Edits to a nanobody against ribosomal silencing factor RsfS

The target was RsfS from Actinomycetes: MAVSDTVLSAVHVAAKAAADKLSEDIVAIDVSSRLPFADAFLLASADTDRQVKAVVSAVEDELREAGFSVQRREGLEAATWVAVEADGLMVHVFQPEERHYYGLERLWKDCPRIDISADIQTAPAAVTA

The starting nanobody, numbered sequentially rather than by an antibody scheme, was: QVQLVESGGGLVQTGGSLRLSCAASGRTSNIAAMGWFRQAPGKEREFVSSIFWGSAVSFYANSVKGRFTISRDNAKNTVYLQMNSLKAEDTAVYYCAAIVELEGSFIAPEDYDYWGQGTQVTVSS

Folding the sequences together gives this model.
Amino acid sequence: MAVSDTVLSAVHVAAKAAADKLSEDIVAIDVSSRLPFADAFLLASADTDRQVKAVVSAVEDELREAGFSVQRREGLEAATWVAVEADGLMVHVFQPEERHYYGLERLWKDCPRIDISADIQTAPAAVTA
Amino acid sequence: QVQLVESGGGLVQTGGSLRLSCAASGRTSNIAAMGWFRQAPGKEREFVSSIFWGSAVSFYANSVKGRFTISRDNAKNTVYLQMNSLKAEDTAVYYCAAIVELEGSFIAPEDYDYWGQGTQVTVSS
């Protein structure tokens, strides 16, 4: 069985928060059948340590607001790779070079993707011609 | 050319705590991650926890989350596994392992390049 409805809800909340902070290359992966430590990953990139921290803060705030428990946050000091864990979801925010080096997407390229297209479209809707 | 030496195993009652240490020596500058696996009699070696050396980002098997904490001491090239609220099911030989080249998923034993000899943890009721 794939991820639970509870974990899917957390994915959507986190994806929207990451998109609202203009993070790049946002990807959600169902890892529940392959990993002994998480049901889903959400990956995002931001160019600088400041931007990484801003994305992480927004994701944590929105997850807490939606009622999820943020259990761990690691890597914030250097902010080249920050991991946030909440209720079966792990959110990973990277600077791009570190994302390439650690290669989490590559490691689980055969795992199903979770459709977050509706979540990531909300940020640009305010732009008018 | 990395040697790993575990210590800290022993006999402990259910609900008790132990702290495992794993000291790395040799050509340690290339270590990308270190982790802990365990193997109970008649079972396969299973993932317990890992920590990435550069970022300190860590991962835990669901069976140990909230009870075990992995940490590292960069100055000593040592990783620790703090094991609290121990259960009979935690009885196993615990192995330290290291990855020098990130090519696998870091949860399978086959992804780890170097291994310690193991330390016995026995949890009695």

All structures and binding effects described here were computed, not measured.

1. Introducing Ala56Gly/Ile107Val into the binder left its predicted affinity about the same. Position 56, in CDR2, grazed target Glu74 either way. In CDR3, valine lay against target Leu35, Pro36 and Phe37 just as isoleucine had, suggesting that this hydrophobic patch did not need the extra carbon. The starting design remained the incumbent.

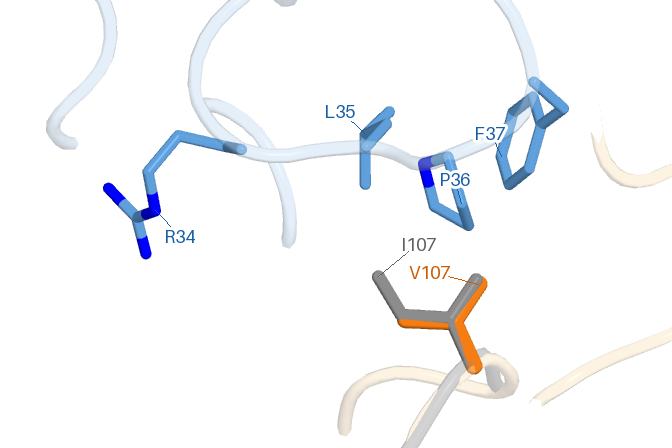
Ile107Val beside target Leu35, Pro36 and Phe37, with the old side chain gray, the new one orange and target residues blue. These views use one predicted model apiece and draw its polar contacts as dashes; the text goes by what most predictions agree on, which may be fewer bonds.

2. As a result of Ala32Ile/Val57Ile/Glu103Arg, predicted affinity was gained. The longer Ile57 in CDR2 kept its contacts with target Trp81 and Ala83 and also reached Glu74. Position 32 in CDR1 still only brushed target Tyr101, while Arg103 in CDR3 made no lasting contact. Fuller packing may have helped, but no edit was isolated. All three entered the incumbent.

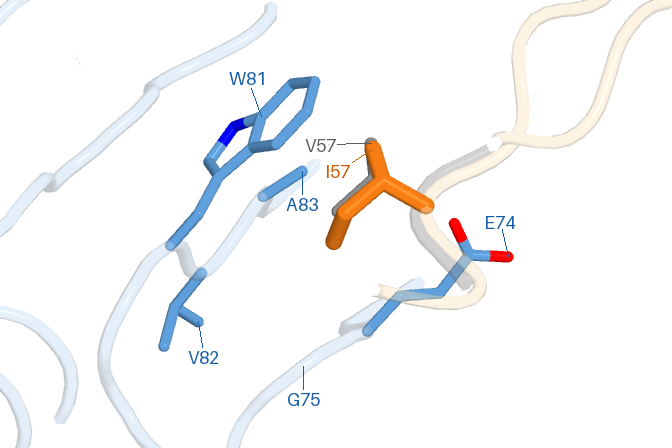
Val57Ile with target Glu74, Trp81 and Ala83.

3. For Ser58Val/Ile107Leu, the predicted outcome was a large loss of affinity, and both edits were dropped. The variant could not be placed reliably on the target. Binder Ser58 had formed backbone hydrogen bonds with target Arg72 and Glu74, plus a side-chain bond to Glu74 that valine cannot make. Leucine may also have fitted the Leu35–Phe37 patch less well.

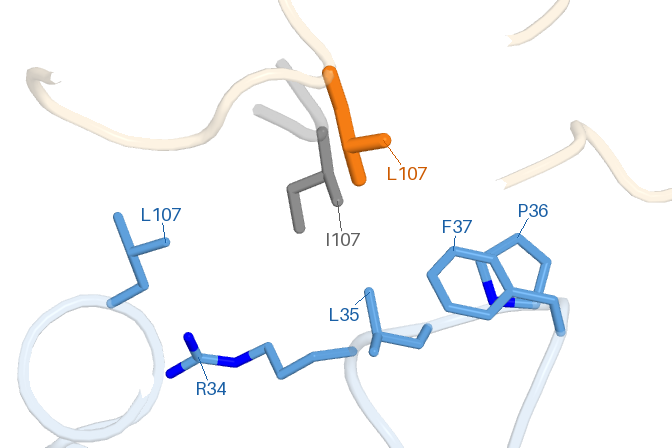
Ile107Leu with target Leu35, Pro36 and Phe37.

4. In the Ile57Val/Gly104Ala variant, modelled recognition of the target was essentially intact. Val57 gave up target Glu74 but held Trp81 and Ala83, and position 104 in CDR3 still just skimmed target Leu107. This cast doubt on Ile57's extra contact as the explanation for design 2. The incumbent stood.

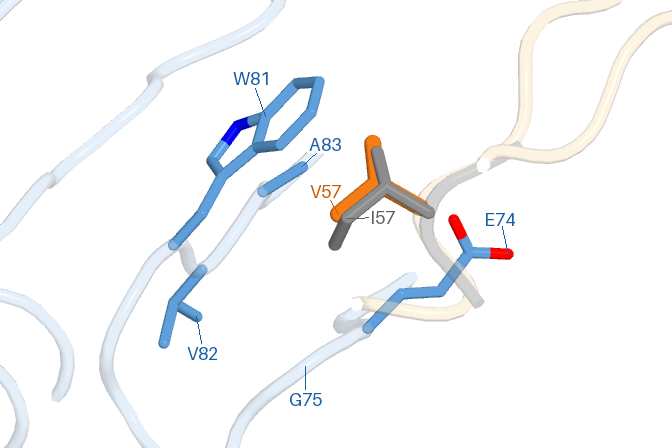
Ile57Val with target Glu74, Trp81 and Ala83.

5. I'd call Phe59Asn/Leu102Phe a heavy loser for predicted binding, and neither edit was kept. No trustworthy binding mode emerged. Phe59 in CDR2 had nestled among target Phe37, Trp81, Met90 and His92, a largely nonpolar surface that small, polar asparagine would probably cover poorly. The added bulk in CDR3, where Leu102 had met target Tyr102, may have contributed.

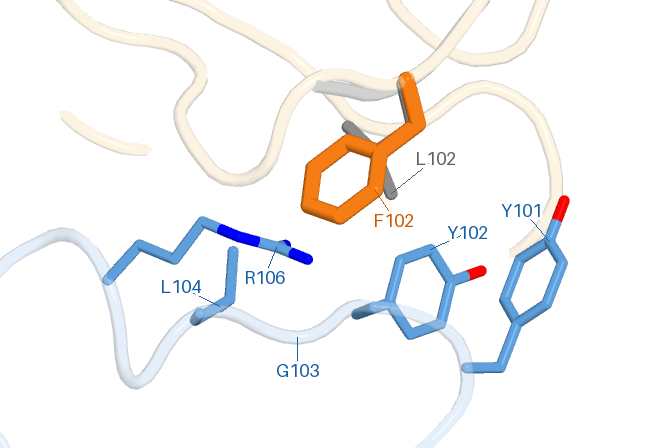
Leu102Phe near target Tyr101, Tyr102 and Leu104, with the variant laid onto the earlier design's pose.

6. Introducing Ser55His/Ser58Asn/Gly104Ile sharply lowered predicted affinity, leaving the incumbent in place. The complex was too uncertain for new contacts to be read. Binder Ser55 and Gly104 had been peripheral, whereas Ser58 had been hydrogen-bonded to target Arg72 and Glu74. Asparagine is polar too, but its longer reach may have spoiled that geometry; the other edits could also have been responsible.

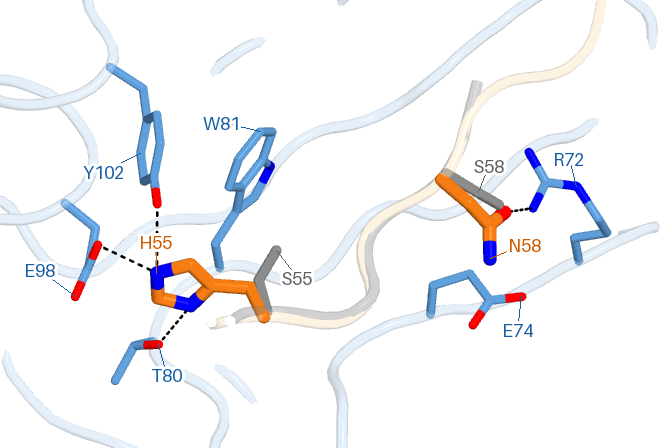
Ser55His and Ser58Asn with target Arg72, Glu74, Trp81 and Tyr102.

7. With Ile32Val/Leu102Tyr, predicted affinity was lost. The binder's new tyrosine still rested against target Tyr102 and added a hydrogen bond to its backbone, while position 32 stayed at the fringe of target Tyr101. These contacts did not explain the decline, a reminder that an extra hydrogen bond need not improve a design. The pair was discarded.

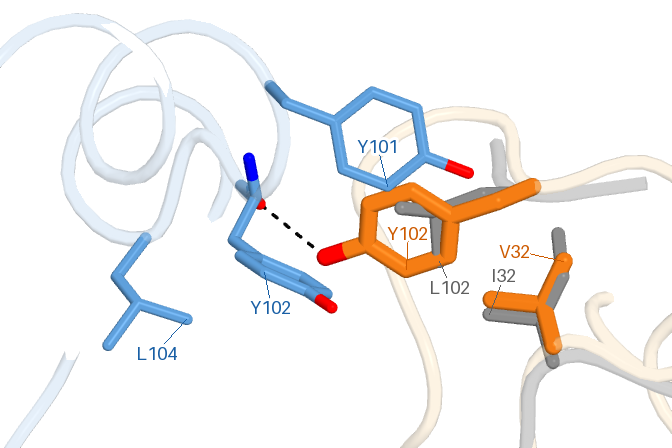
Leu102Tyr and Ile32Val with target Tyr101, Tyr102 and Leu104.

8. For Ala33Leu/Ser55Lys, the prediction was a gain of affinity. Ser55 had only grazed the target. Lys55 formed a salt bridge with target Glu98, hydrogen-bonded to Thr80 and lay against Trp81 and Tyr102, a setting suited to a long aliphatic stem with a charged tip. Lysine was the likelier contributor, although Leu33, which made no stable target contact, could have acted indirectly through CDR1. Both joined the incumbent.

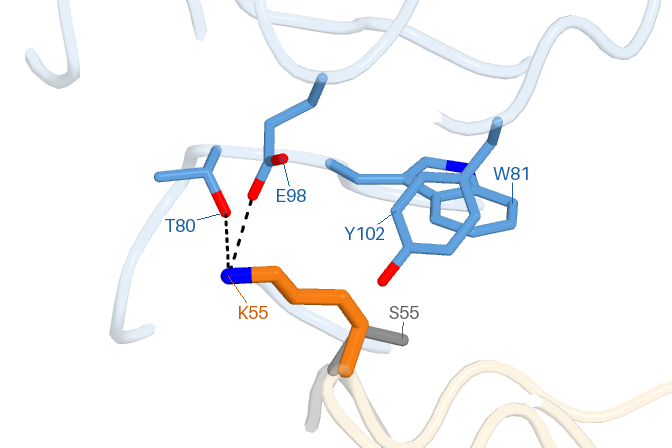
Ser55Lys with target Thr80, Trp81, Glu98 and Tyr102.

9. In the Ile57Leu/Phe59Val variant, modelled recognition was far poorer, with no dependable placement on the target. Valine probably could not span target Phe37, Met90 and His92 as the binder's ring had, and leucine's different branching may have disturbed the fit against Trp81 and Ala83. The incumbent was unchanged.

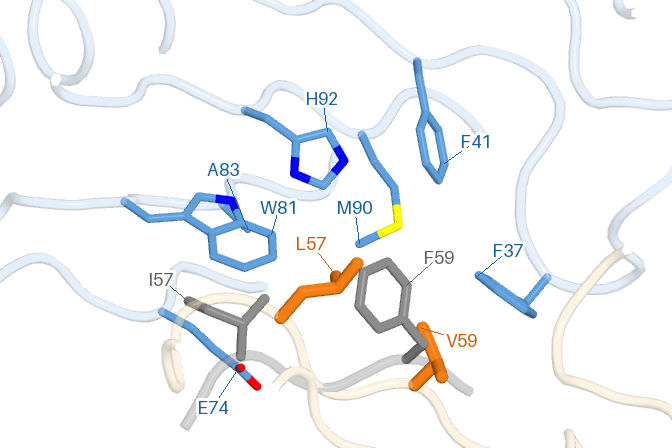
Ile57Leu and Phe59Val with target Phe37, Trp81, Ala83, Met90 and His92.

10. I'd call Phe52Trp/Ala56Thr/Gly104Ala a loser for predicted binding. Trp52 in CDR2 kept phenylalanine's partners, target Trp81 and Tyr102, but binder Lys55 lost its packing against Trp81, perhaps crowded by the larger ring. Thr56 and Ala104 made only glancing contacts. None of the edits was carried forward.

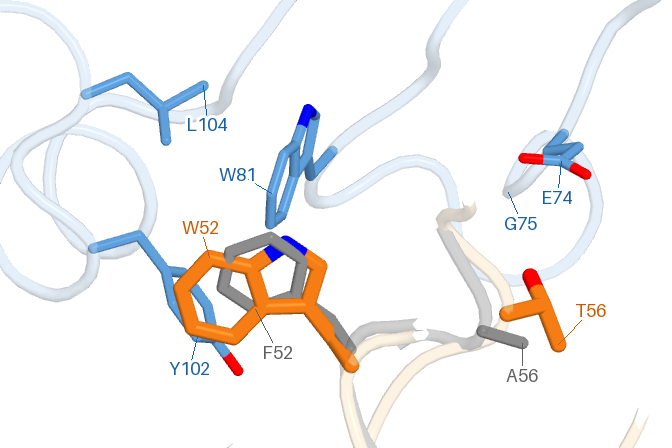
Phe52Trp and Ala56Thr with target Glu74, Gly75, Trp81 and Tyr102.

11. Introducing Ala56Gly/Ser105Pro raised predicted affinity, and this design became the incumbent. Ser105 in CDR3 had leaned on target Trp108, whereas proline only brushed Leu35, Leu107 and Trp108, so contacts offered no clear explanation. Gly56 still grazed target Glu74 and had appeared in the neutral design 1. Proline may have steadied the loop in a favorable shape.

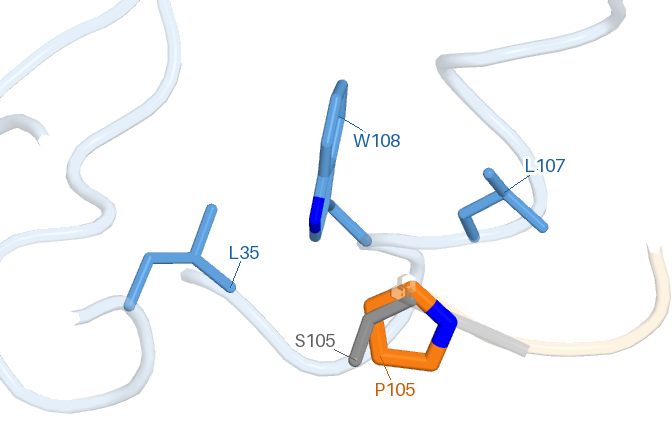
Ser105Pro with target Leu35, Leu107 and Trp108.

12. As a result of Phe52Ala/Leu102Phe/Gly104Ser, predicted affinity fell. Ala52 retained target Trp81 but no longer reached Tyr102. Binder Phe102 touched target Tyr102 as well as Leu107, and Ser104 stayed marginal. Elsewhere, binder Ile32, Phe59 and Pro105 gained contacts while Phe106 lost target Leu107. The rearrangement may not have made up for the missing ring at 52. The incumbent stayed.

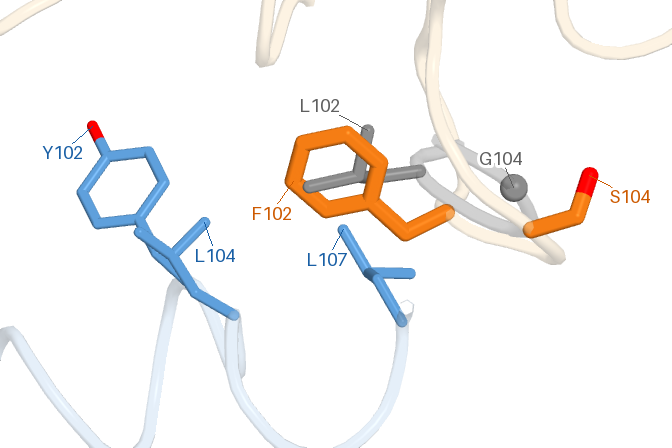
Leu102Phe and Gly104Ser with target Tyr102, Leu104 and Leu107.

13. For Gly56Pro/Phe59Ile, the computed outcome was a loss of affinity, so both were set aside. Ile59 held target Phe37 and Met90 but lost His92, and the binder's framework Phe47 came away from target Pro36 and Phe37. Hydrophobicity alone seemed insufficient at 59, although Pro56, which skimmed target Glu74 and Gly75, may also have strained CDR2.

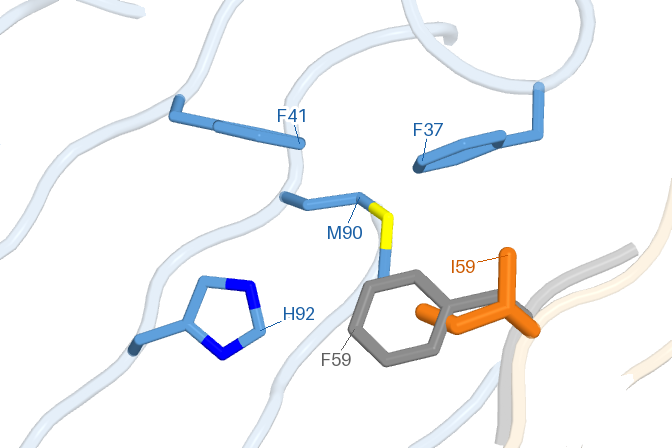
Phe59Ile with target Phe37, Phe41, Met90 and His92.

14. In the Gly54Asn/Ile107Val variant, modelled recognition was better. Asn54 in CDR2 lightly touched target Tyr102, where glycine had made no lasting contact, and Val107 preserved the packing against target Leu35, Pro36 and Phe37. Valine's presence in the neutral design 1 pointed tentatively to Asn54, though so faint a contact explained little. Both edits entered the incumbent.

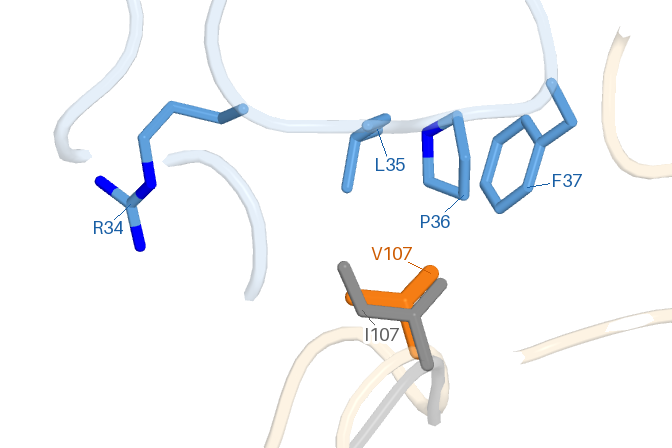
Ile107Val with target Arg34, Leu35, Pro36 and Phe37.

15. I'd call Ser58Leu/Phe106Tyr a loser by a wide margin for predicted binding, and it was not adopted. Of serine's hydrogen bonds to target Arg72 and Glu74, Leu58 kept only the backbone bond to Arg72, and merely rested against Glu74. Tyr106 in CDR3 added target Leu107 and Trp108 to its Phe37 contact, and binder Leu102 gained target Tyr102, while Lys65 lost packing against Glu85. The broken hydrogen bonds probably outweighed the added packing.

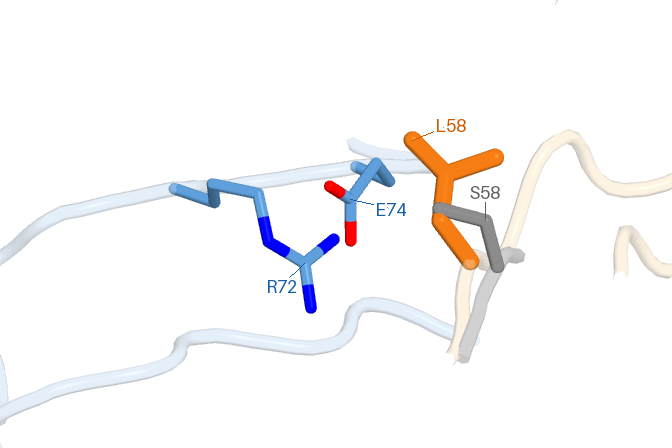
Ser58Leu with target Arg72 and Glu74.

Design 14 was the best overall, with a confidently modelled interface and far better predicted binding than the start. It carried Ala32Ile/Ala33Leu/Gly54Asn/Ser55Lys/Ala56Gly/Val57Ile/Glu103Arg/Ser105Pro/Ile107Val.

Its sequence was: QVQLVESGGGLVQTGGSLRLSCAASGRTSNIILMGWFRQAPGKEREFVSSIFWNKGISFYANSVKGRFTISRDNAKNTVYLQMNSLKAEDTAVYYCAAIVELRGPFVAPEDYDYWGQGTQVTVSS

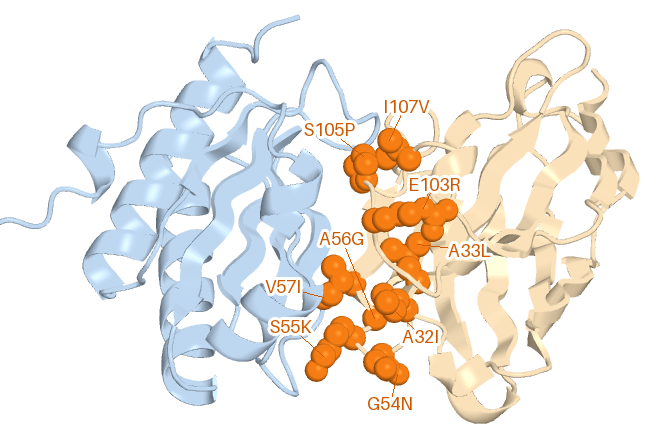
The final complex, with the target pale blue, the binder pale orange and side chains that differ from the start as orange spheres.

For this target, the predictions favored a CDR2 with a small hydroxyl side chain at 58 for target Arg72 and Glu74, and phenylalanine at 59 across Phe37, Met90 and His92. Around target Trp81 they favored phenylalanine at 52, isoleucine or valine at 57, and a lysine at 55 that reached Glu98.

The target's Leu35–Phe37 loop was held by binder Phe106, isoleucine or valine at 107, Pro105, and the unedited framework residues Phe47, Asn62 and Lys65. Lys65 also paired with target Glu85, and framework Tyr60 lay against Arg72.

The predictions disfavored replacing binder Ser58 or Phe59, shrinking or enlarging Phe52, and putting an aromatic ring at 102. Every design that did so fared worse, although each carried other edits that may have shared the responsibility.